Interviewer: The target is protein adenylyltransferase, with this sequence: MEYLSKEKIFGIIRQHKGELKKYGVKRIGLFGSFARGEENKSSDVDIIIEFEEGKKNFDNFMDTVFLLEKLFGRDVDILTPESINKHLKPYIMREAIYEEI

The starting minibinder is: MTRIERYAEILRKMIIEIAEELAENEEQVEKFRKLPKEFFLSLAEKLEKATKEKYGDKLSEEEFEEEVFREARKKLRGFVKMMLHQ

Backbone model:
């Protein structure tokens, strides 16, 4: 991918909602350098995944991660809301940008 | 032993190491020790496919395996964190 930005990330996510729904994804949040507009050529994409009730399992987690990495052409760092470090949570929540699936 | 079977065995040891690092108690680690062989075979296949798609034939065998397990560790850490905080 020639250039990646938060706008392109959300455009790609919107184009692939069908596959994300299949994996049980309810909502995706973007945080970190891409959310702040501070990314560089080597920046990982920092993602929060929220799964539908009963869909939080290995296959859905991994299929989502592999799909997003393929689509973004970048490594993706994944959190779920419950795994966010409590000391970092206020900072992450302040900058996070969400897309409903 | 096939390449995928060998990868699966390494991945099983890897997730246990990660769980031992991140878990608060042995009961939590035990959840990961009980994961069936199919879990690791499936992950190994996905990692191999993704790595081949990303690099094609550009990596030596050793470099390919290094990349597979680099990616594995990142993804397994994310998965373990998710499961420990359910």
């Amino acid at each position: 991918m020639e250039y990646l930005s938060k706008e392109k990330i959300f455009g790609i996510i919107r184009q692939h909602k069908g596959e994300l729904k299949k994996y049980g994804v309810k909502r995706i949040g973007l945080f970190g350098s891409f959310a702040r507009g501070e990314e560089n050529k080597s920046s990982d994409v920092d993602i929060i995944i929220e799964f539908e009730e009963g869909k939080k399992n290995f296959d859905n987690f991994m299929d989502t991660v592999f799909l997003l990495e393929k689509l973004f052409g970048r490594d993706v760092d994944i959190l779920t809301p419950e795994s966010i470090n409590k000391h970092l949570k206020p900072y992450i929540m302040r900058e996070a940008i969400y897309e409903e699936i | 032993m096939t390449r995928i079977e060998r990868y699966a065995e390494i991945l099983r040891k890897m997730i246990i190491e990660i769980a031992e690092e991140l878990a608060e108690n042995e009961e939590q680690v035990e959840k990961f020790r009980k994961l069936p062989k199919e879990f690791f075979l499936s992950l190994a296949e996905k990692l191999e496919k993704a790595t081949k798609e990303k690099y094609g034939d550009k990596l030596s065998e050793e470099e390919f395996e290094e990349e597979v397990f680099r990616e594995a560790r990142k993804k397994l850490r994310g998965f373990v964190k998710m499961m420990l905080h359910q």

Designer: All structures and outcomes here are computed predictions, with nothing measured in a lab.

Interviewer: How does the binder fare with A50M?

Designer: It scores below the starting design, which is kept. A50, in the binder's third helix, rests against the target's F66, and methionine finds no additional partner. Meanwhile, binder F79 loses contact with target M62, so the extra bulk may disturb the fit.

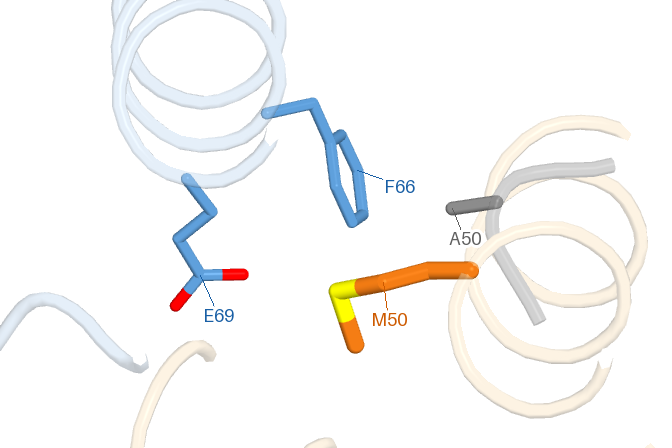
A50M beside target F66 and E69, with the old side chain gray, the new one orange and target residues blue. In every panel, a dashed line is a polar contact in that particular model; only those that persist from model to model count as bonds in the text.

Interviewer: What about L76A/F79Y, in the fourth helix?

Designer: The calculation strongly disfavors the pair. Originally, binder F79 nestles against target F58, F61 and M62, while L76 grazes M62. The variant cannot be placed reliably on the target, so its contacts are unknown. A hydroxyl may be costly on that nonpolar patch, or alanine may leave a gap.

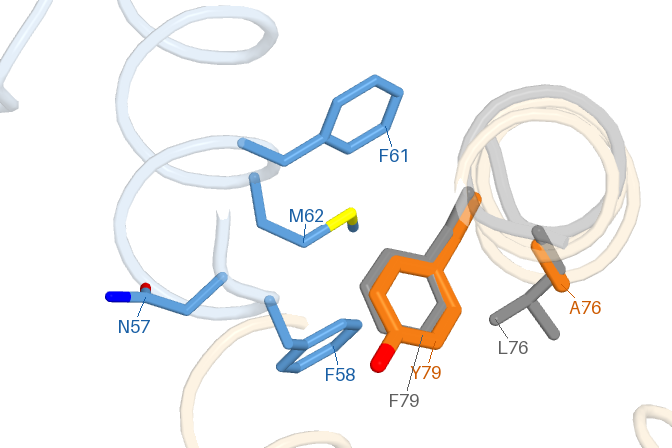
L76A/F79Y with target N57, F58, F61 and M62.

Interviewer: And K74R, on the same helix?

Designer: It scores far above the start and becomes the best design so far. Lysine forms salt bridges with target D44 and D75. Arginine pairs with E69, D75 and D77, lies against D75 and hydrogen-bonds to the backbone of target V76. Its broad guanidinium group can donate hydrogen bonds in several directions, which probably suits this acidic cluster. Elsewhere, binder L76 gains target F58, while F79 loses target M62 and Q86 loses target K56.

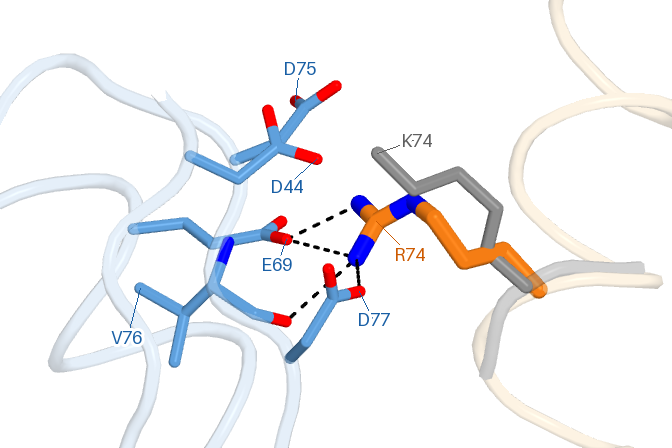
K74R with target D44, E69, D75, V76 and D77.

Interviewer: With R74 carried forward, what does L43A/K75R do?

Designer: It is far inferior by the score. Binder L43, in the third helix, spans target F58, M62 and F66, whereas alanine reaches only F58. Binder K75 lays its chain along target M62, V65 and F66 and pairs with E69. Arginine keeps all but F66 and adds a hydrogen bond to the target's V76 backbone. Binder K46 and L47 also leave F66. Poorer coverage of this nonpolar surface is a plausible cause, though neither substitution can be singled out.

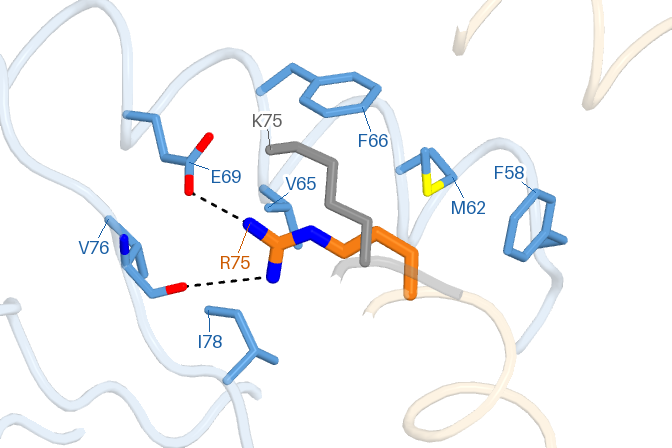
K75R with target F58, M62, V65, F66, E69, V76 and I78.

Interviewer: How does R74N compare?

Designer: It scores far below the best design so far. Asparagine makes a hydrogen bond to target D77 but gives up arginine's salt bridges and its bond to the V76 backbone. Together with the lysine result, this suggests the site rewards reach, positive charge and a branched hydrogen-bonding tip.

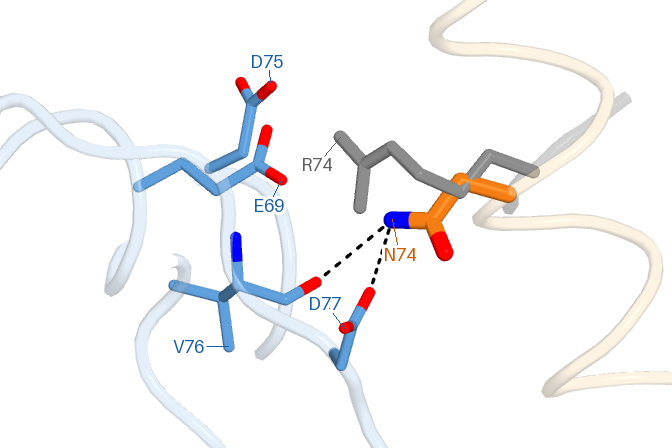
R74N with target E69, D75, V76 and D77.

Interviewer: What happens with L76I?

Designer: It is heavily disfavored by the calculation. Leucine contacts target F58, while isoleucine only skims M62. Binder L43, F79 and M82 also lose target F66, N57 and F51, respectively. The two side chains are isomers, so shape is the likely issue: branching next to the backbone may alter how the helix sits.

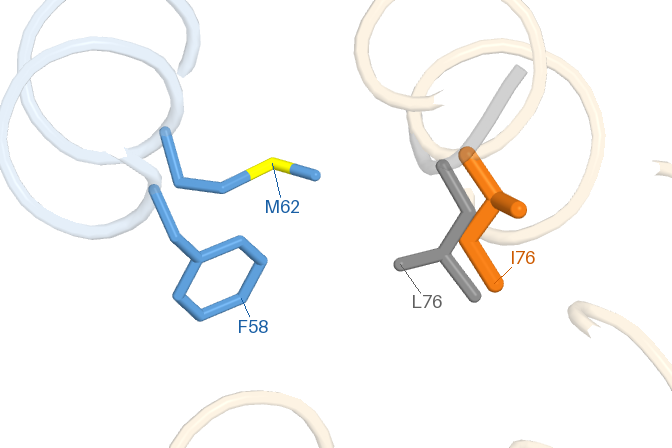
L76I with target F58 and M62.

Interviewer: And I15W/M82F?

Designer: That pair is much inferior by the score. In the first helix, tryptophan meets target F58, which I15 hardly reaches. In the fourth, M82 touches target F51, K56, F61 and T80, and phenylalanine trades F51 for N57 and F58. Other contacts form, but binder L43 loses target F66, K75 loses M62 and L76 loses F58. The larger rings may displace their neighbors, although their separate effects are unknown.

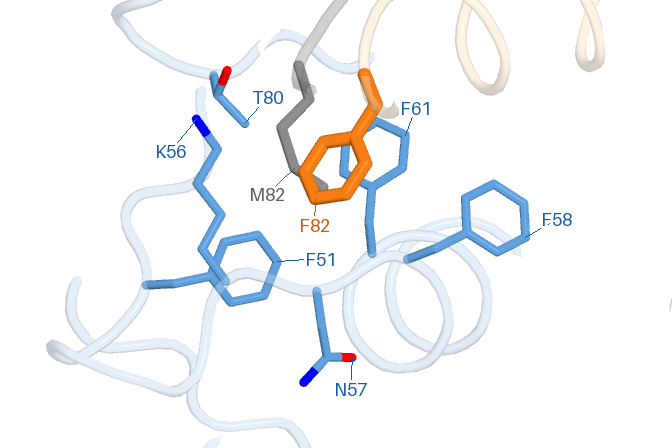
M82F with target F51, K56, N57, F58, F61 and T80.

Interviewer: What does the F79L trial show?

Designer: Leucine scores far below phenylalanine. In the best design so far, F79 sits against target N57, F58 and F61, and leucine exchanges N57 for M62. Binder R74 also loses its links to target E69 and the V76 backbone, though K46 gains a salt bridge with target D59. A flat ring beside the target's phenylalanines may help keep the whole helix aligned.

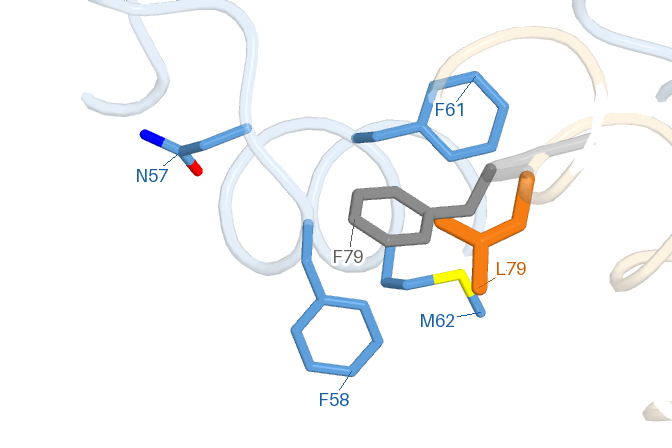
F79L with target N57, F58, F61 and M62.

Interviewer: How about K75W?

Designer: The calculation disfavors it by a wide margin and gives no trustworthy arrangement of the complex. Lysine offers a slender hydrocarbon chain to target M62, V65 and F66, and a charged tip to E69. Tryptophan cannot make that salt bridge and may be too wide for the space.

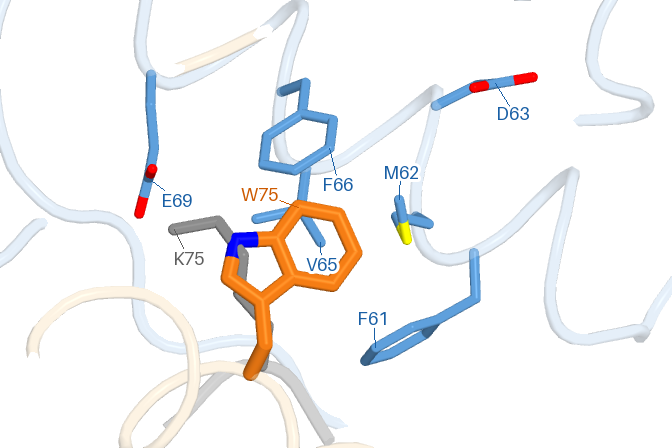
K75W with target F61, M62, D63, V65, F66 and E69.

Interviewer: What comes of R74A/K75E?

Designer: It scores far below the best design so far. The binder's placement is too uncertain to read contacts from. Chemically, the pair removes both positive side chains that engage target E69, D75 and D77 and introduces a negative one, so lost attraction and added repulsion are reasonable suspects.

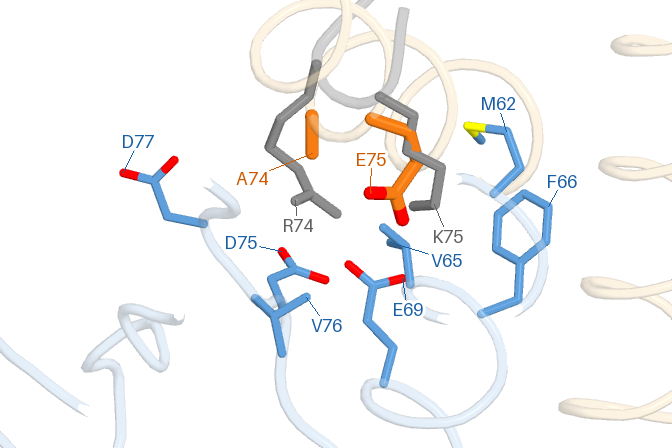
R74A/K75E with target M62, V65, F66, E69, D75, V76 and D77.

Interviewer: And K31M, in the second helix?

Designer: It is about level by the score and is not kept. Neither lysine nor methionine makes a lasting contact with the target from here, which fits the lack of change.

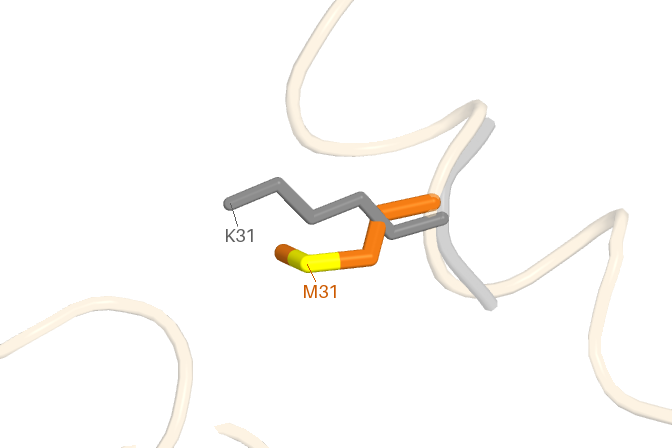
K31M, with no target residue close enough to be drawn.

Interviewer: Where does L43E land?

Designer: It is far inferior by the score. Glutamate still touches target F58 and M62, but loses leucine's contact with F66 and brings a negative charge near target D59 and D63. It probably pays both for repulsion and for having a carboxylate against nonpolar side chains.

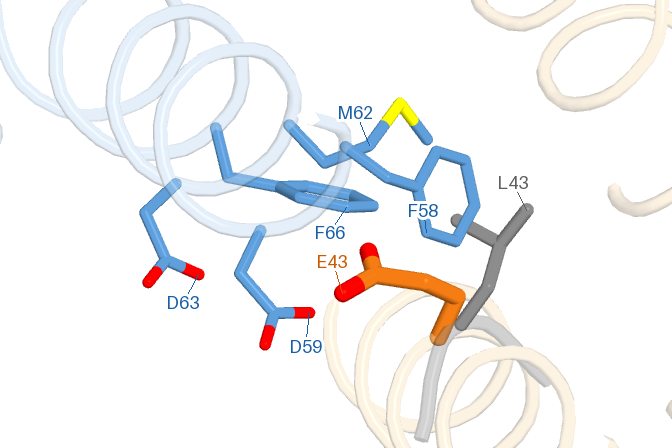
L43E with target F58, D59, M62, D63 and F66.

Interviewer: What about L76V?

Designer: Valine is strongly disfavored by the calculation. Like isoleucine, it leaves target F58 and merely brushes M62, and again binder L43 and F79 lose target F66 and N57. Both replacements branch at the beta carbon, which helices generally accommodate less well, supporting the idea that leucine's shape matters here.

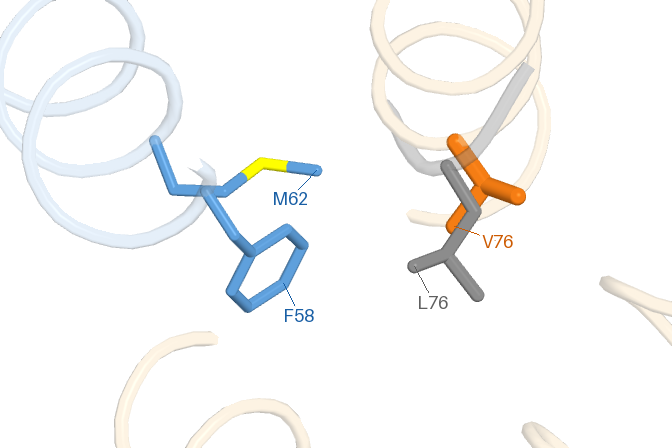
L76V with target F58 and M62.

Interviewer: How does F39K, in the third helix, do?

Designer: It scores above the best design so far and is carried forward with R74. Phenylalanine lies against target F58 and D59. Lysine preserves both contacts and adds a salt bridge with D59. It seems well matched to this border between nonpolar and acidic surface, with a chain for one and a charge for the other.

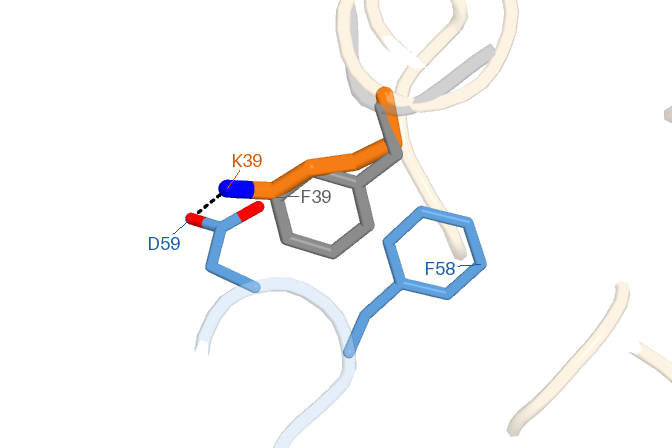
F39K with target F58 and D59.

Interviewer: From there, what does K39R/L76W give?

Designer: A design that is far inferior by the score, so K39 and L76 stay. Arginine makes the same contacts as lysine with target F58 and D59. Tryptophan keeps F58 and adds M62, while binder F79 gains target M62 and K81 gains target S83. These contacts don't explain the drop. Position 76 is sensitive in other trials, but this one cannot separate the two substitutions.

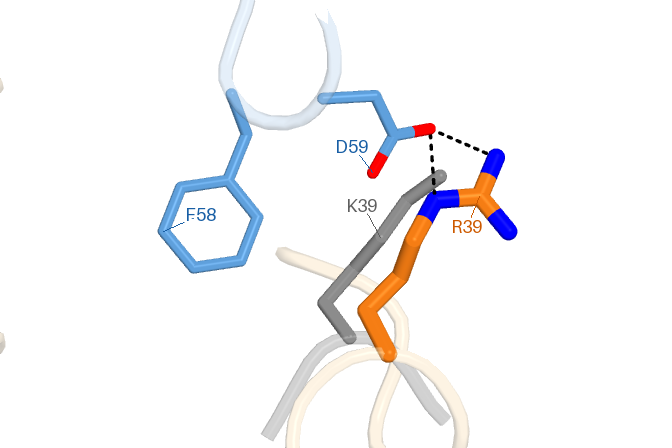
K39R with target F58 and D59.

Interviewer: And K31M/G78M?

Designer: The pair is favored by the calculation, and both are kept. Binder G78, in the fourth helix, scarcely reaches target F61, whereas methionine settles against F61, D77 and I78. Position 31 still has no steady partner, and K31M alone makes little difference in its earlier trial, so M78 filling vacant space is the likelier cause. The gain comes despite binder K54 and R74 losing salt bridges to target D75 and D77, respectively, and M82 losing target F51.

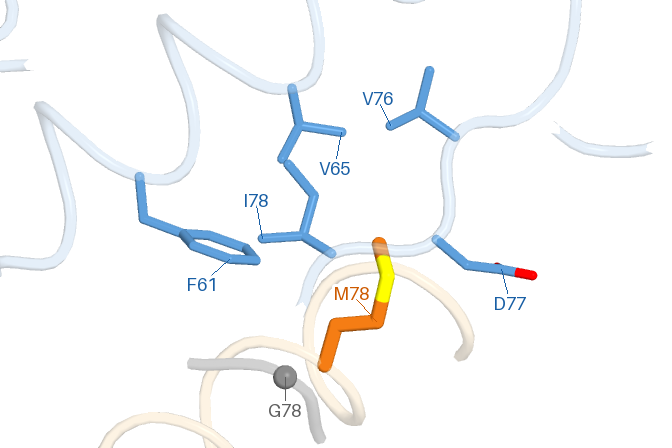
G78M with target F61, V65, V76, D77 and I78.

Interviewer: What is the result for K75N/F79I?

Designer: It scores far below the best design so far. Asparagine retains only target M62, giving up lysine's contacts with V65 and F66 and its salt bridge to E69. Isoleucine at 79 swaps target N57 for M62, as leucine does, and binder L43 and L76 both come away from target F58. Either the shorter, neutral side chain at 75 or the missing ring at 79 could be responsible, or both.

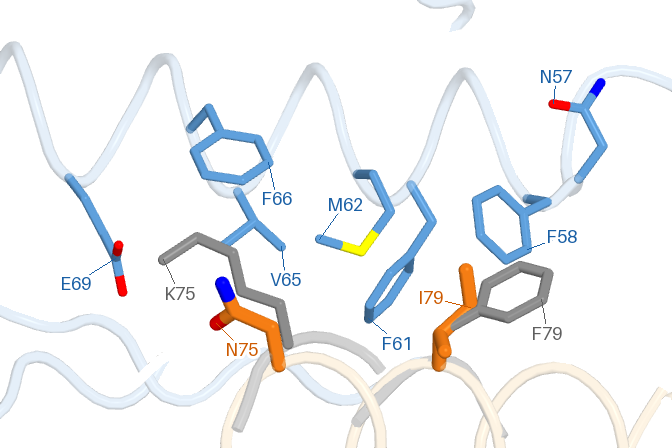
K75N/F79I with target N57, F58, F61, M62, V65, F66 and E69.

Interviewer: Which design ranks highest overall?

Designer: The one carrying K31M/F39K/K74R/G78M, which scores far above the start and has a confidently predicted interface. Its sequence is: MTRIERYAEILRKMIIEIAEELAENEEQVEMFRKLPKEKFLSLAEKLEKATKEKYGDKLSEEEFEEEVFREARRKLRMFVKMMLHQ

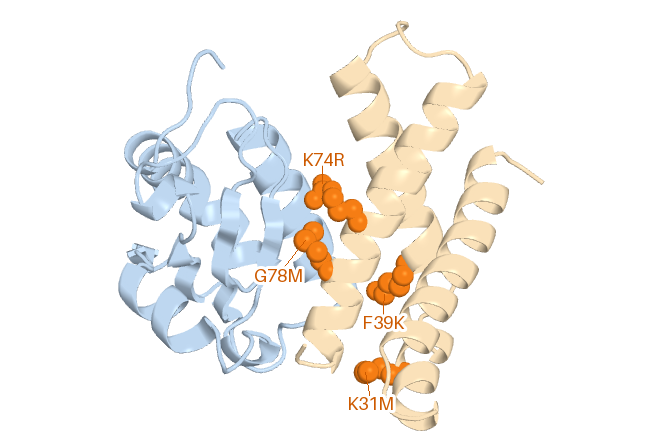
The whole final complex, with the target pale blue, the binder pale orange and side chains that differ from the start as orange spheres.

Interviewer: What does this target want from a binder?

Designer: The predictions favor nonpolar coverage of target F58, F61, M62, V65 and F66, supplied mainly by the binder's third and fourth helices. That means leucine at 43 and 76, phenylalanine at 79 and, on the evidence of paired substitutions, methionine at 78 and 82.

Around that patch, they favor long, positive binder side chains facing the target's acids: arginine at 74 for E69, D75 and the nearby V76 backbone, lysine at 75 for E69, and lysine at 39 for D59.

They disfavor a negative charge at binder position 43, a short neutral residue at 74, beta branching at 76, an aliphatic replacement for the ring at 79, and bulk such as methionine at 50 or tryptophan at 75. A larger side chain appears to improve predicted binding where there is room for it, as at 78, but extra contacts alone do not ensure a higher score.